# Side-chain swaps in a minibinder against a PqqD family protein

The target is a PqqD family protein from Bacteria candidate phyla.

Target sequence: MNGNSIFIKKNKLTHRVQENAGMAFDTEKEILYEMNGIASEIFNQIDGKKTVGEIVDYFLSKYIGDKESITKDIYIQLHDFLKFGMIQFKDDFFQ

Starting binder sequence: DEDDDAEVVIHDTSENVMLIRFRIKNKEIVEKLKKIFDKLKKKEKLKEEEVEEIIKILLKLHENSGSPFDPKLFKNFRELLESLLQ

In silico complex, binder last:
Amino acid sequence: MNGNSIFIKKNKLTHRVQENAGMAFDTEKEILYEMNGIASEIFNQIDGKKTVGEIVDYFLSKYIGDKESITKDIYIQLHDFLKFGMIQFKDDFFQ
Amino acid sequence: DEDDDAEVVIHDTSENVMLIRFRIKNKEIVEKLKKIFDKLKKKEKLKEEEVEEIIKILLKLHENSGSPFDPKLFKNFRELLESLLQ
Repeated sequence: MNGNSIFIKKNKLTHRVQENAGMAFDTEKEILYEMNGIASEIFNQIDGKKTVGEIVDYFLSKYIGDKESITKDIYIQLHDFLKFGMIQFKDDFFQ
Repeated sequence: DEDDDAEVVIHDTSENVMLIRFRIKNKEIVEKLKKIFDKLKKKEKLKEEEVEEIIKILLKLHENSGSPFDPKLFKNFRELLESLLQ
């Protein structure tokens, strides 16, 4: 993945996210996901329209902190969402 | 066994970012979660009893995993679920 990548949430994942927490359930895999506030905010930014770069820019404008650390956290979390089948590349969905 | 209602994996991306996965093994819990999340998929509000049921499930899953629910995280999940009340 890179700054131009665009993700969508998996259709089979029903989720509810707020500022401080998020929950999601994959009925097919029978997996319940619990997310803390920042993980749920990252998940909430995934809309099939924003690039990874735009998601990073959103968090850089919202939070005070080391830019490299914030960027790294977002990339790692997006990688974990992808690894666990919670999101997919938009391009892979249309293939 | 009954004490192993789910396989749990905690993913700490950093000190500030956390994702927890429960692969549910207990079929009774799976069916309860399916019913509640089907309502959420339909954009329906939950009854107070359904919110309390999810809270009990979360507490049980954390106790069985040997990792007690962090009080701050639990408060945040309770607030999330209460926001879904009718």

All structures and binding effects described here are predicted by computation, and none has been measured.

## Round 1: K41E

K41E leaves predicted binding unchanged. In the binder's first helix, both lysine and glutamate only graze target T14 and R16, probably too lightly for the charge reversal to matter. The starting design remains the template.

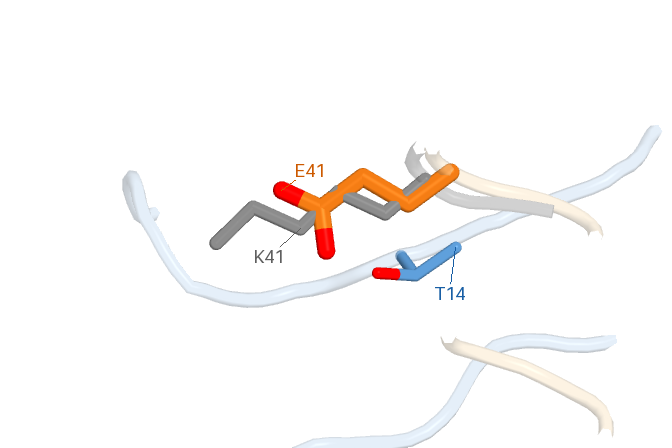
K41E beside target T14, with the old side chain in gray, the new one in orange and the target in blue. Throughout, dashed lines are the polar contacts of just the one model drawn; the description keeps to bonds found in a majority of the models.

## Round 2: V17G

With V17G, the design is expected to be a stronger binder. The valine, in the loop between the binder's strands, rests against target I38, A39 and Q77, whereas glycine makes no lasting contact.

The surrounding contacts rearrange. Binder N16 trades a backbone hydrogen bond to target N36 for a hydrogen bond to target Q77, and binder D12 and S14 settle against target F84 and D80, respectively. Glycine allows backbone angles that valine resists, so the loop may gain more by repositioning than it loses in packing. This design becomes the template.

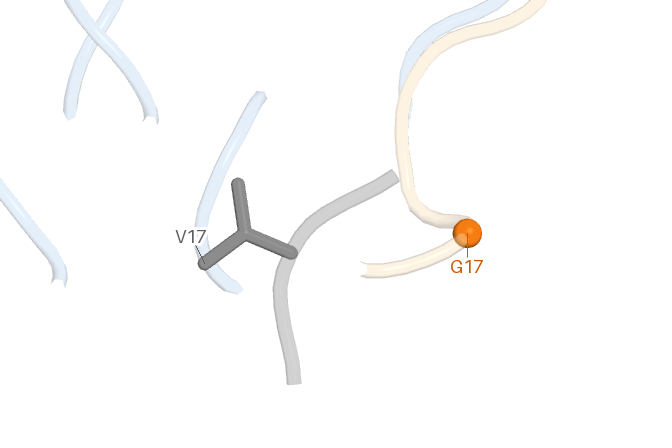
V17G, with the old binder superposed on the new pose and no target residue near enough to show.

## Round 3: M18N and L19I

Predicted binding is improved by M18N and L19I together. At the end of the binder's loop, asparagine keeps methionine's backbone pairing and packing with target N36. It adds hydrogen bonds to target N36 and Q77 and contact with target I38.

In the second strand, isoleucine retains leucine's contacts with target D80, F81, F84 and M86 and also reaches target M35. A small amide plausibly suits the polar site and a branched hydrocarbon the largely nonpolar one, but their contributions cannot be separated. Both swaps enter the template.

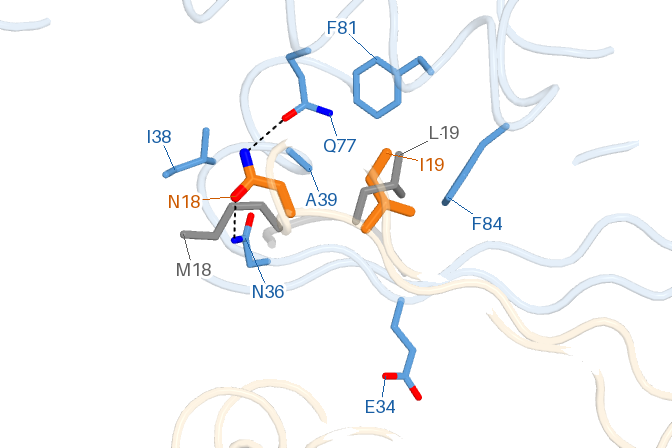
M18N and L19I among target E34, N36, I38, A39, Q77, F81 and F84.

## Round 4: L80K

L80K is computed to be unfavorable. From the binder's third helix, leucine covers target R16, Q18, G22 and M23, while lysine touches only Q18. The lost nonpolar packing, and perhaps a positive charge near target R16, may account for the result. The template keeps L80.

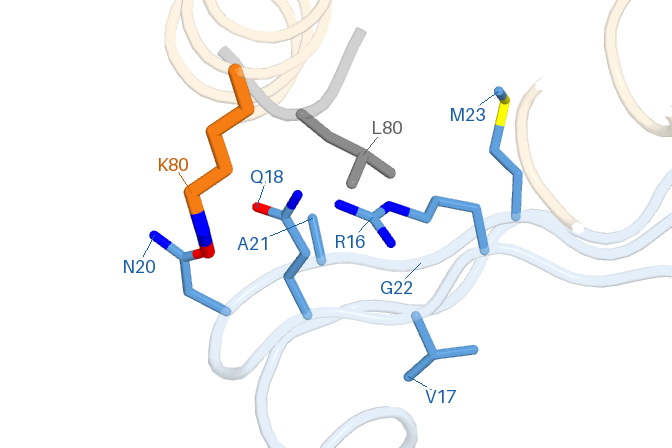
L80K near target R16, Q18, G22 and M23.

## Round 5: D12E

D12E has no appreciable effect on predicted binding. Either acid lies against target F84 from the binder's first strand, so the extra methylene appears to add little. D12 stays.

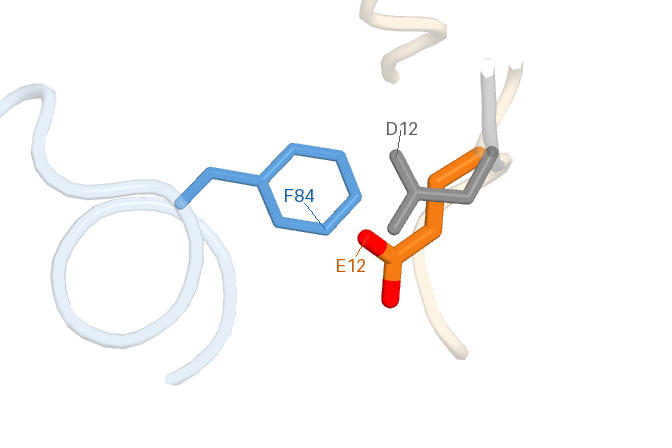
D12E next to target F84.

## Round 6: V30I

Predicted binding is unchanged by V30I. In the binder's first helix, isoleucine meets target E30 as valine does and finds no new partner. Binder I19 loses contact with target M35 at no evident cost. The template retains V30.

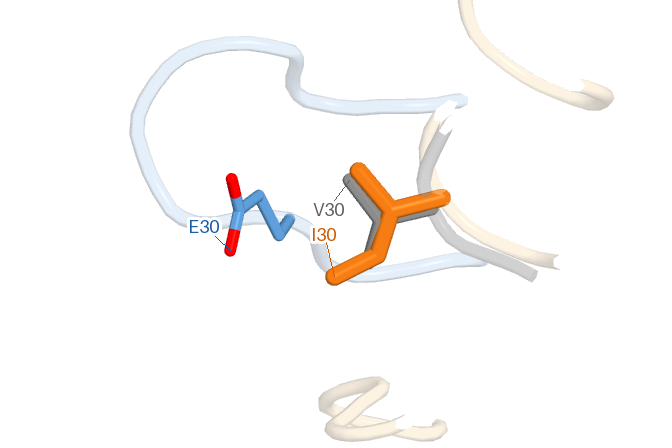
V30I alongside target E30.

## Round 7: E15N

E15N is computed to be neutral. The binder's loop glutamate sits near the like charge of target D80, and with asparagine a backbone hydrogen bond to D80 replaces that pairing. The change looks helpful chemically, and the contacts do not explain the lack of gain. The swap is not kept.

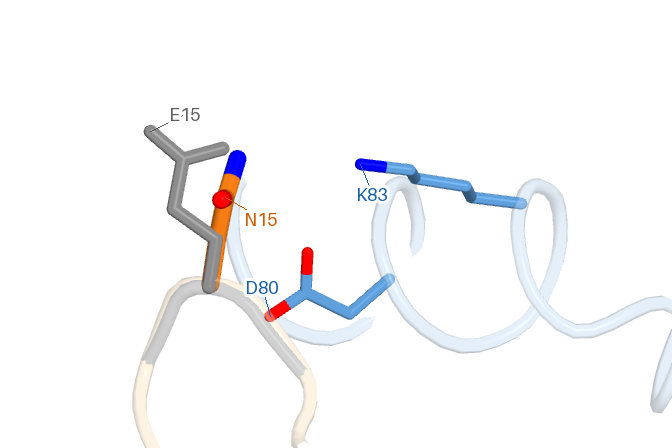
E15N near target D80 and K83.

## Round 8: N18Q

With N18Q, predicted binding is weaker. Glutamine preserves the backbone pairing and packing with target N36, but loses asparagine's side-chain hydrogen bonds to target N36 and Q77 and its contact with target I38. The same amide, held one carbon farther out, apparently no longer lines up with its partners. Binder N18 stays in the template.

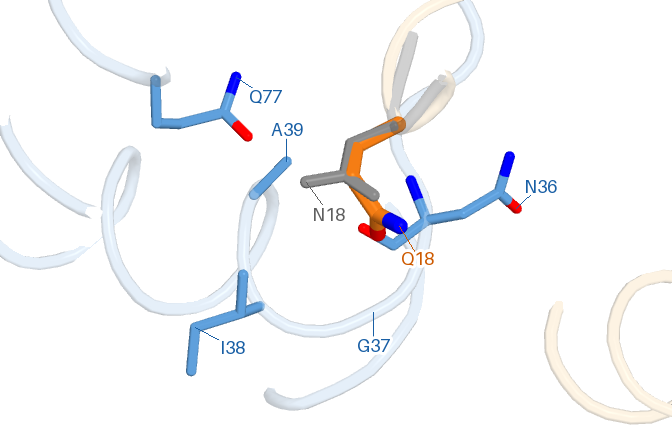
N18Q with target N36, G37, I38, A39 and Q77.

## Round 9: I19F

The predicted effect of I19F is negative. Phenylalanine touches the same target residues as isoleucine: M35, D80, F81, F84 and M86. Elsewhere, binder S14 leaves target F84, and binder N76 loses its hydrogen bond to the backbone of target N20. The rigid ring may crowd a site that accommodates leucine or isoleucine, although its own contacts do not show this. I19 is retained.

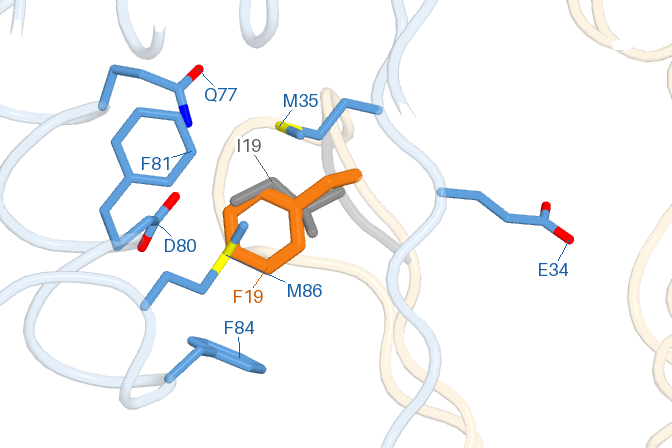
I19F among target M35, D80, F81, F84 and M86.

## Round 10: F77N

F77N reduces predicted binding. From the binder's third helix, phenylalanine spreads over target A21, G22, M23 and E34. Asparagine keeps the M23 contact and hydrogen-bonds to E34, but gives up A21 and G22. The new bond probably cannot replace nonpolar coverage of these small residues, whose backbone offers a close packing surface. The template keeps F77.

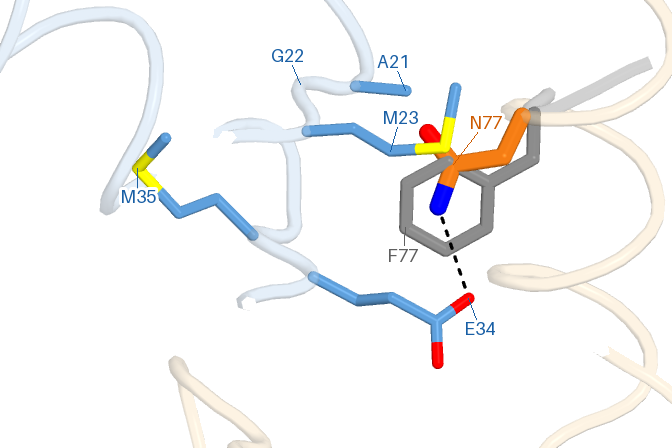
F77N over target A21, G22, M23, E34 and M35.

## Round 11: N18W and N76S

Combining N18W and N76S gives a design that is expected to be a much weaker binder. Tryptophan maintains backbone pairing with target N36 but lacks asparagine's hydrogen bond to target Q77 and its contact with target I38. In the third helix, serine still touches target N20 but no longer bonds to its backbone.

Binder D12 and S14 also leave target F84, suggesting that the bulky ring displaces the loop. That would agree with the poor result for glutamine at position 18, but N76S may share the cost. Neither swap is kept.

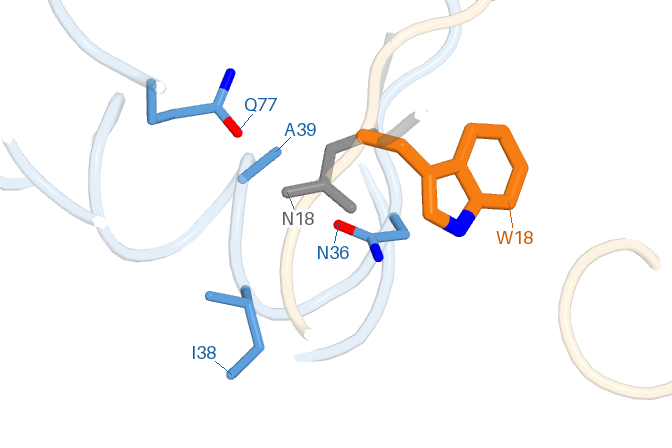
N18W beside target N36, I38, A39 and Q77.

## Round 12: S14W and N76Y

Predicted binding is reduced by S14W with N76Y. Binder S14 lies against target D80 and F84, whereas tryptophan occupies a different patch formed by target I38, F59, Y63, I70, D73 and I74. As the loop shifts, binder N16 loses target I76 and Q77. Tyrosine at binder position 76 touches target N20 without asparagine's hydrogen bond.

The tryptophan's broad contact may come at the expense of a better loop arrangement, though neither swap is tested alone. The template is unchanged.

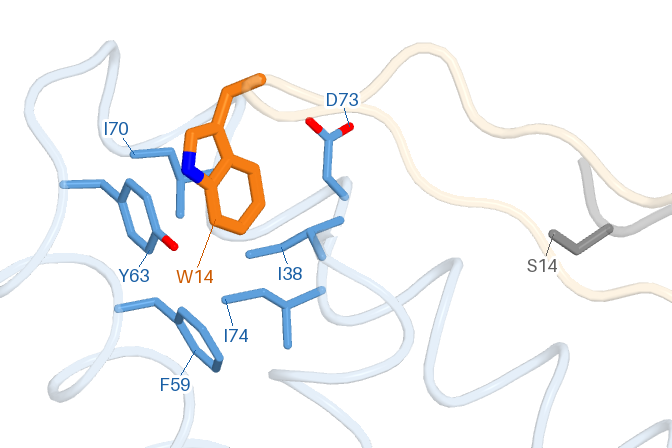
S14W near target I38, F59, Y63, I70, D73 and I74, with the old binder superposed on the new pose.

## Round 13: L73I

L73I leaves predicted binding about the same. Leucine in the binder's third helix touches target N36, while isoleucine has no persistent partner. The hydrogen bond from binder N76 to target N20 also disappears, and binder L80 gains target A21. Neither lost contact seems essential. L73 stays.

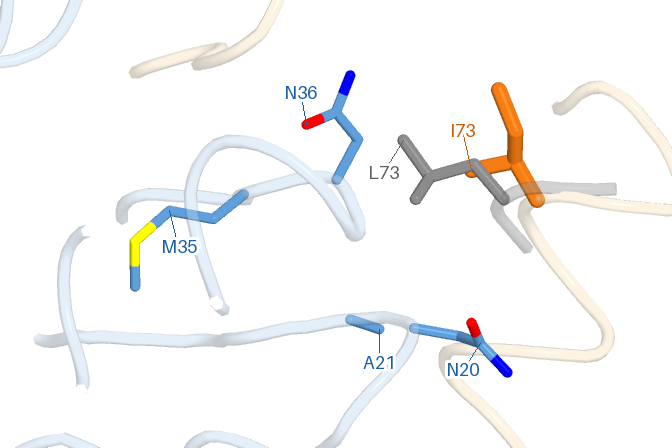
L73I near target N20, A21, M35 and N36.

## Round 14: L40I

The predicted effect of L40I is negligible. In the binder's first helix, leucine lies against target R16 and bonds to it through the backbone, whereas isoleucine only brushes target T14, H15 and R16. New contacts may compensate, as binder S83 hydrogen-bonds to target R16 and binder L80 reaches target A21. The template keeps L40.

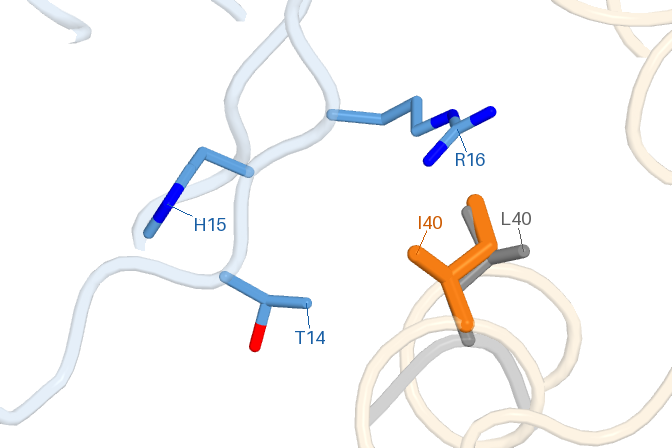
L40I beside target T14, H15 and R16.

## Round 15: K41I and L84F

K41I with L84F is computed to be unfavorable. Binder position 41 remains marginal, now grazing target H15 instead of T14 and R16. In the third helix, phenylalanine meets target R16 as leucine does. The salt bridge between binder K34 and target E30 is lost, but these modest changes neither clearly explain the decline nor assign it to one swap. Both are discarded.

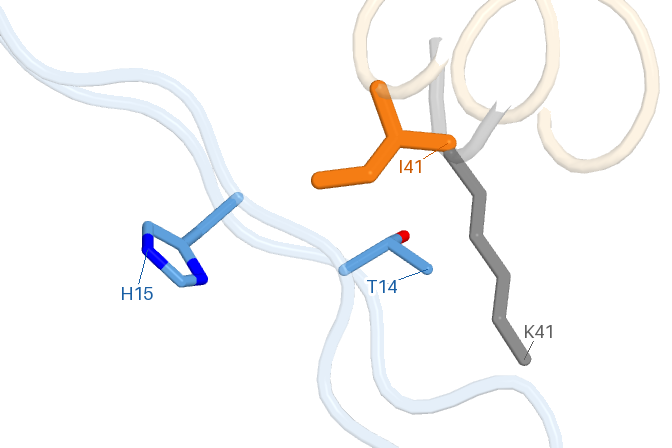
K41I near target T14 and H15.

## Round 16: L40Q

Predicted binding is weaker with L40Q. Glutamine still contacts target R16, but exchanges the backbone hydrogen bond there for a bond to the backbone of target H15. Binder K34 again loses its salt bridge. Since isoleucine also lacks the R16 bond and is tolerated, the likelier cause is polarity at a position that suits a hydrocarbon. L40 is retained.

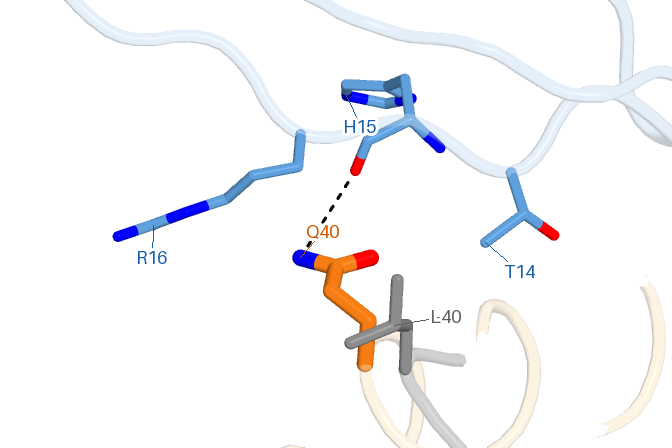
L40Q next to target T14, H15 and R16.

## Round 17: K43E

K43E makes no real difference to predicted binding. This binder loop position barely reaches target R16 with either side chain, and glutamate forms no salt bridge despite its complementary charge. K43 stays.

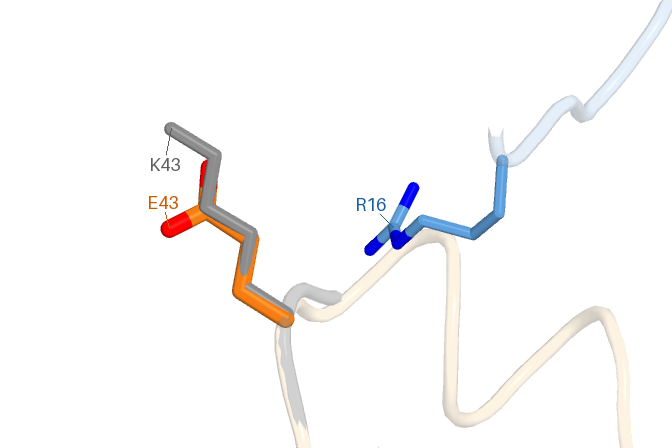
K43E near target R16.

## Round 18: F77L and S83E

With F77L and S83E, predicted binding is unchanged. Leucine covers target A21, G22, M23 and E34 as phenylalanine does, and glutamate preserves serine's hydrogen bond to target Q18. Set against F77N, this suggests that position 77 needs nonpolar bulk more than aromaticity, although S83E could mask a small cost.

Binder K34 loses its salt bridge to target E30 here too, so that loss alone probably does not explain the earlier declines. The template takes neither swap.

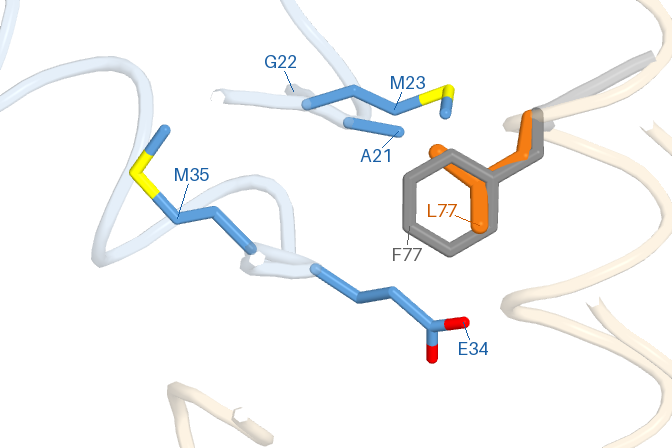
F77L over target A21, G22, M23, E34 and M35.

## Round 19: L33H

The predicted effect of L33H is strongly negative. Leucine in the binder's first helix rests on target F25, and histidine keeps that contact while adding target L32. The contacts alone do not explain so large a drop. Plausibly, the polar ring is enclosed by nonpolar groups that cannot satisfy its hydrogen-bonding needs, or it disturbs the binder's own packing. L33 stays.

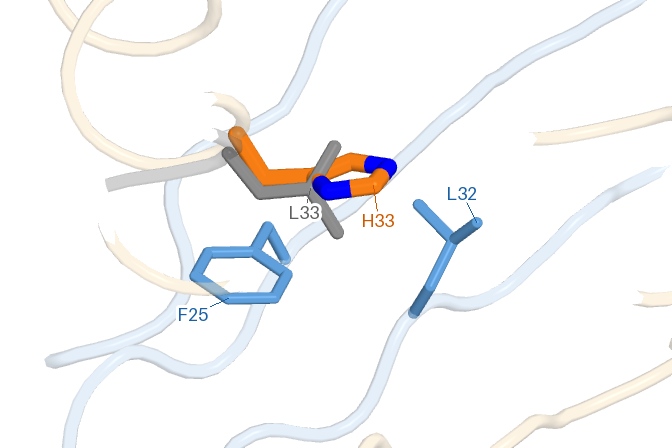
L33H against target F25 and L32.

## Final design

The best design is the template from round 3, carrying V17G, M18N and L19I. It is expected to be a much stronger binder than the starting design, and its interface is predicted with confidence.

Final binder sequence: DEDDDAEVVIHDTSENGNIIRFRIKNKEIVEKLKKIFDKLKKKEKLKEEEVEEIIKILLKLHENSGSPFDPKLFKNFRELLESLLQ

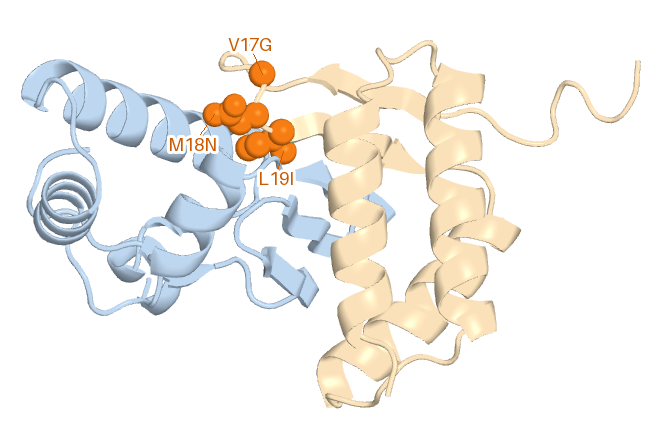
The final complex, with the target in pale blue, the binder in pale orange and side chains that differ from the start as orange spheres.

## What the predictions favor

The modelled interface is built on backbone pairing of binder N18, I20, F22 and I24 with target N36, E34, L32 and E30. At the start of this pairing, the predictions favor glycine at binder position 17, a short amide at 18 to reach target N36 and Q77, and an aliphatic side chain at 19 against target M35, F81, F84 and M86.

The binder's helices supply nonpolar cover, with L33 on target F25, F37 across target M23 to F25, and F77 and L80 around target G22 and M23. The predictions also favor leucine or isoleucine at binder position 40, near target R16. Conservative swaps at binder positions 12, 30 and 73, and charge changes at 15, 41 and 43, offer no computed gain.

The predictions argue against polar replacements at binder positions 33, 40, 77 and 80, a longer side chain at 18 and an aromatic ring at 19. They favor side chains that match the size and polarity of their site over those that merely touch more of the target.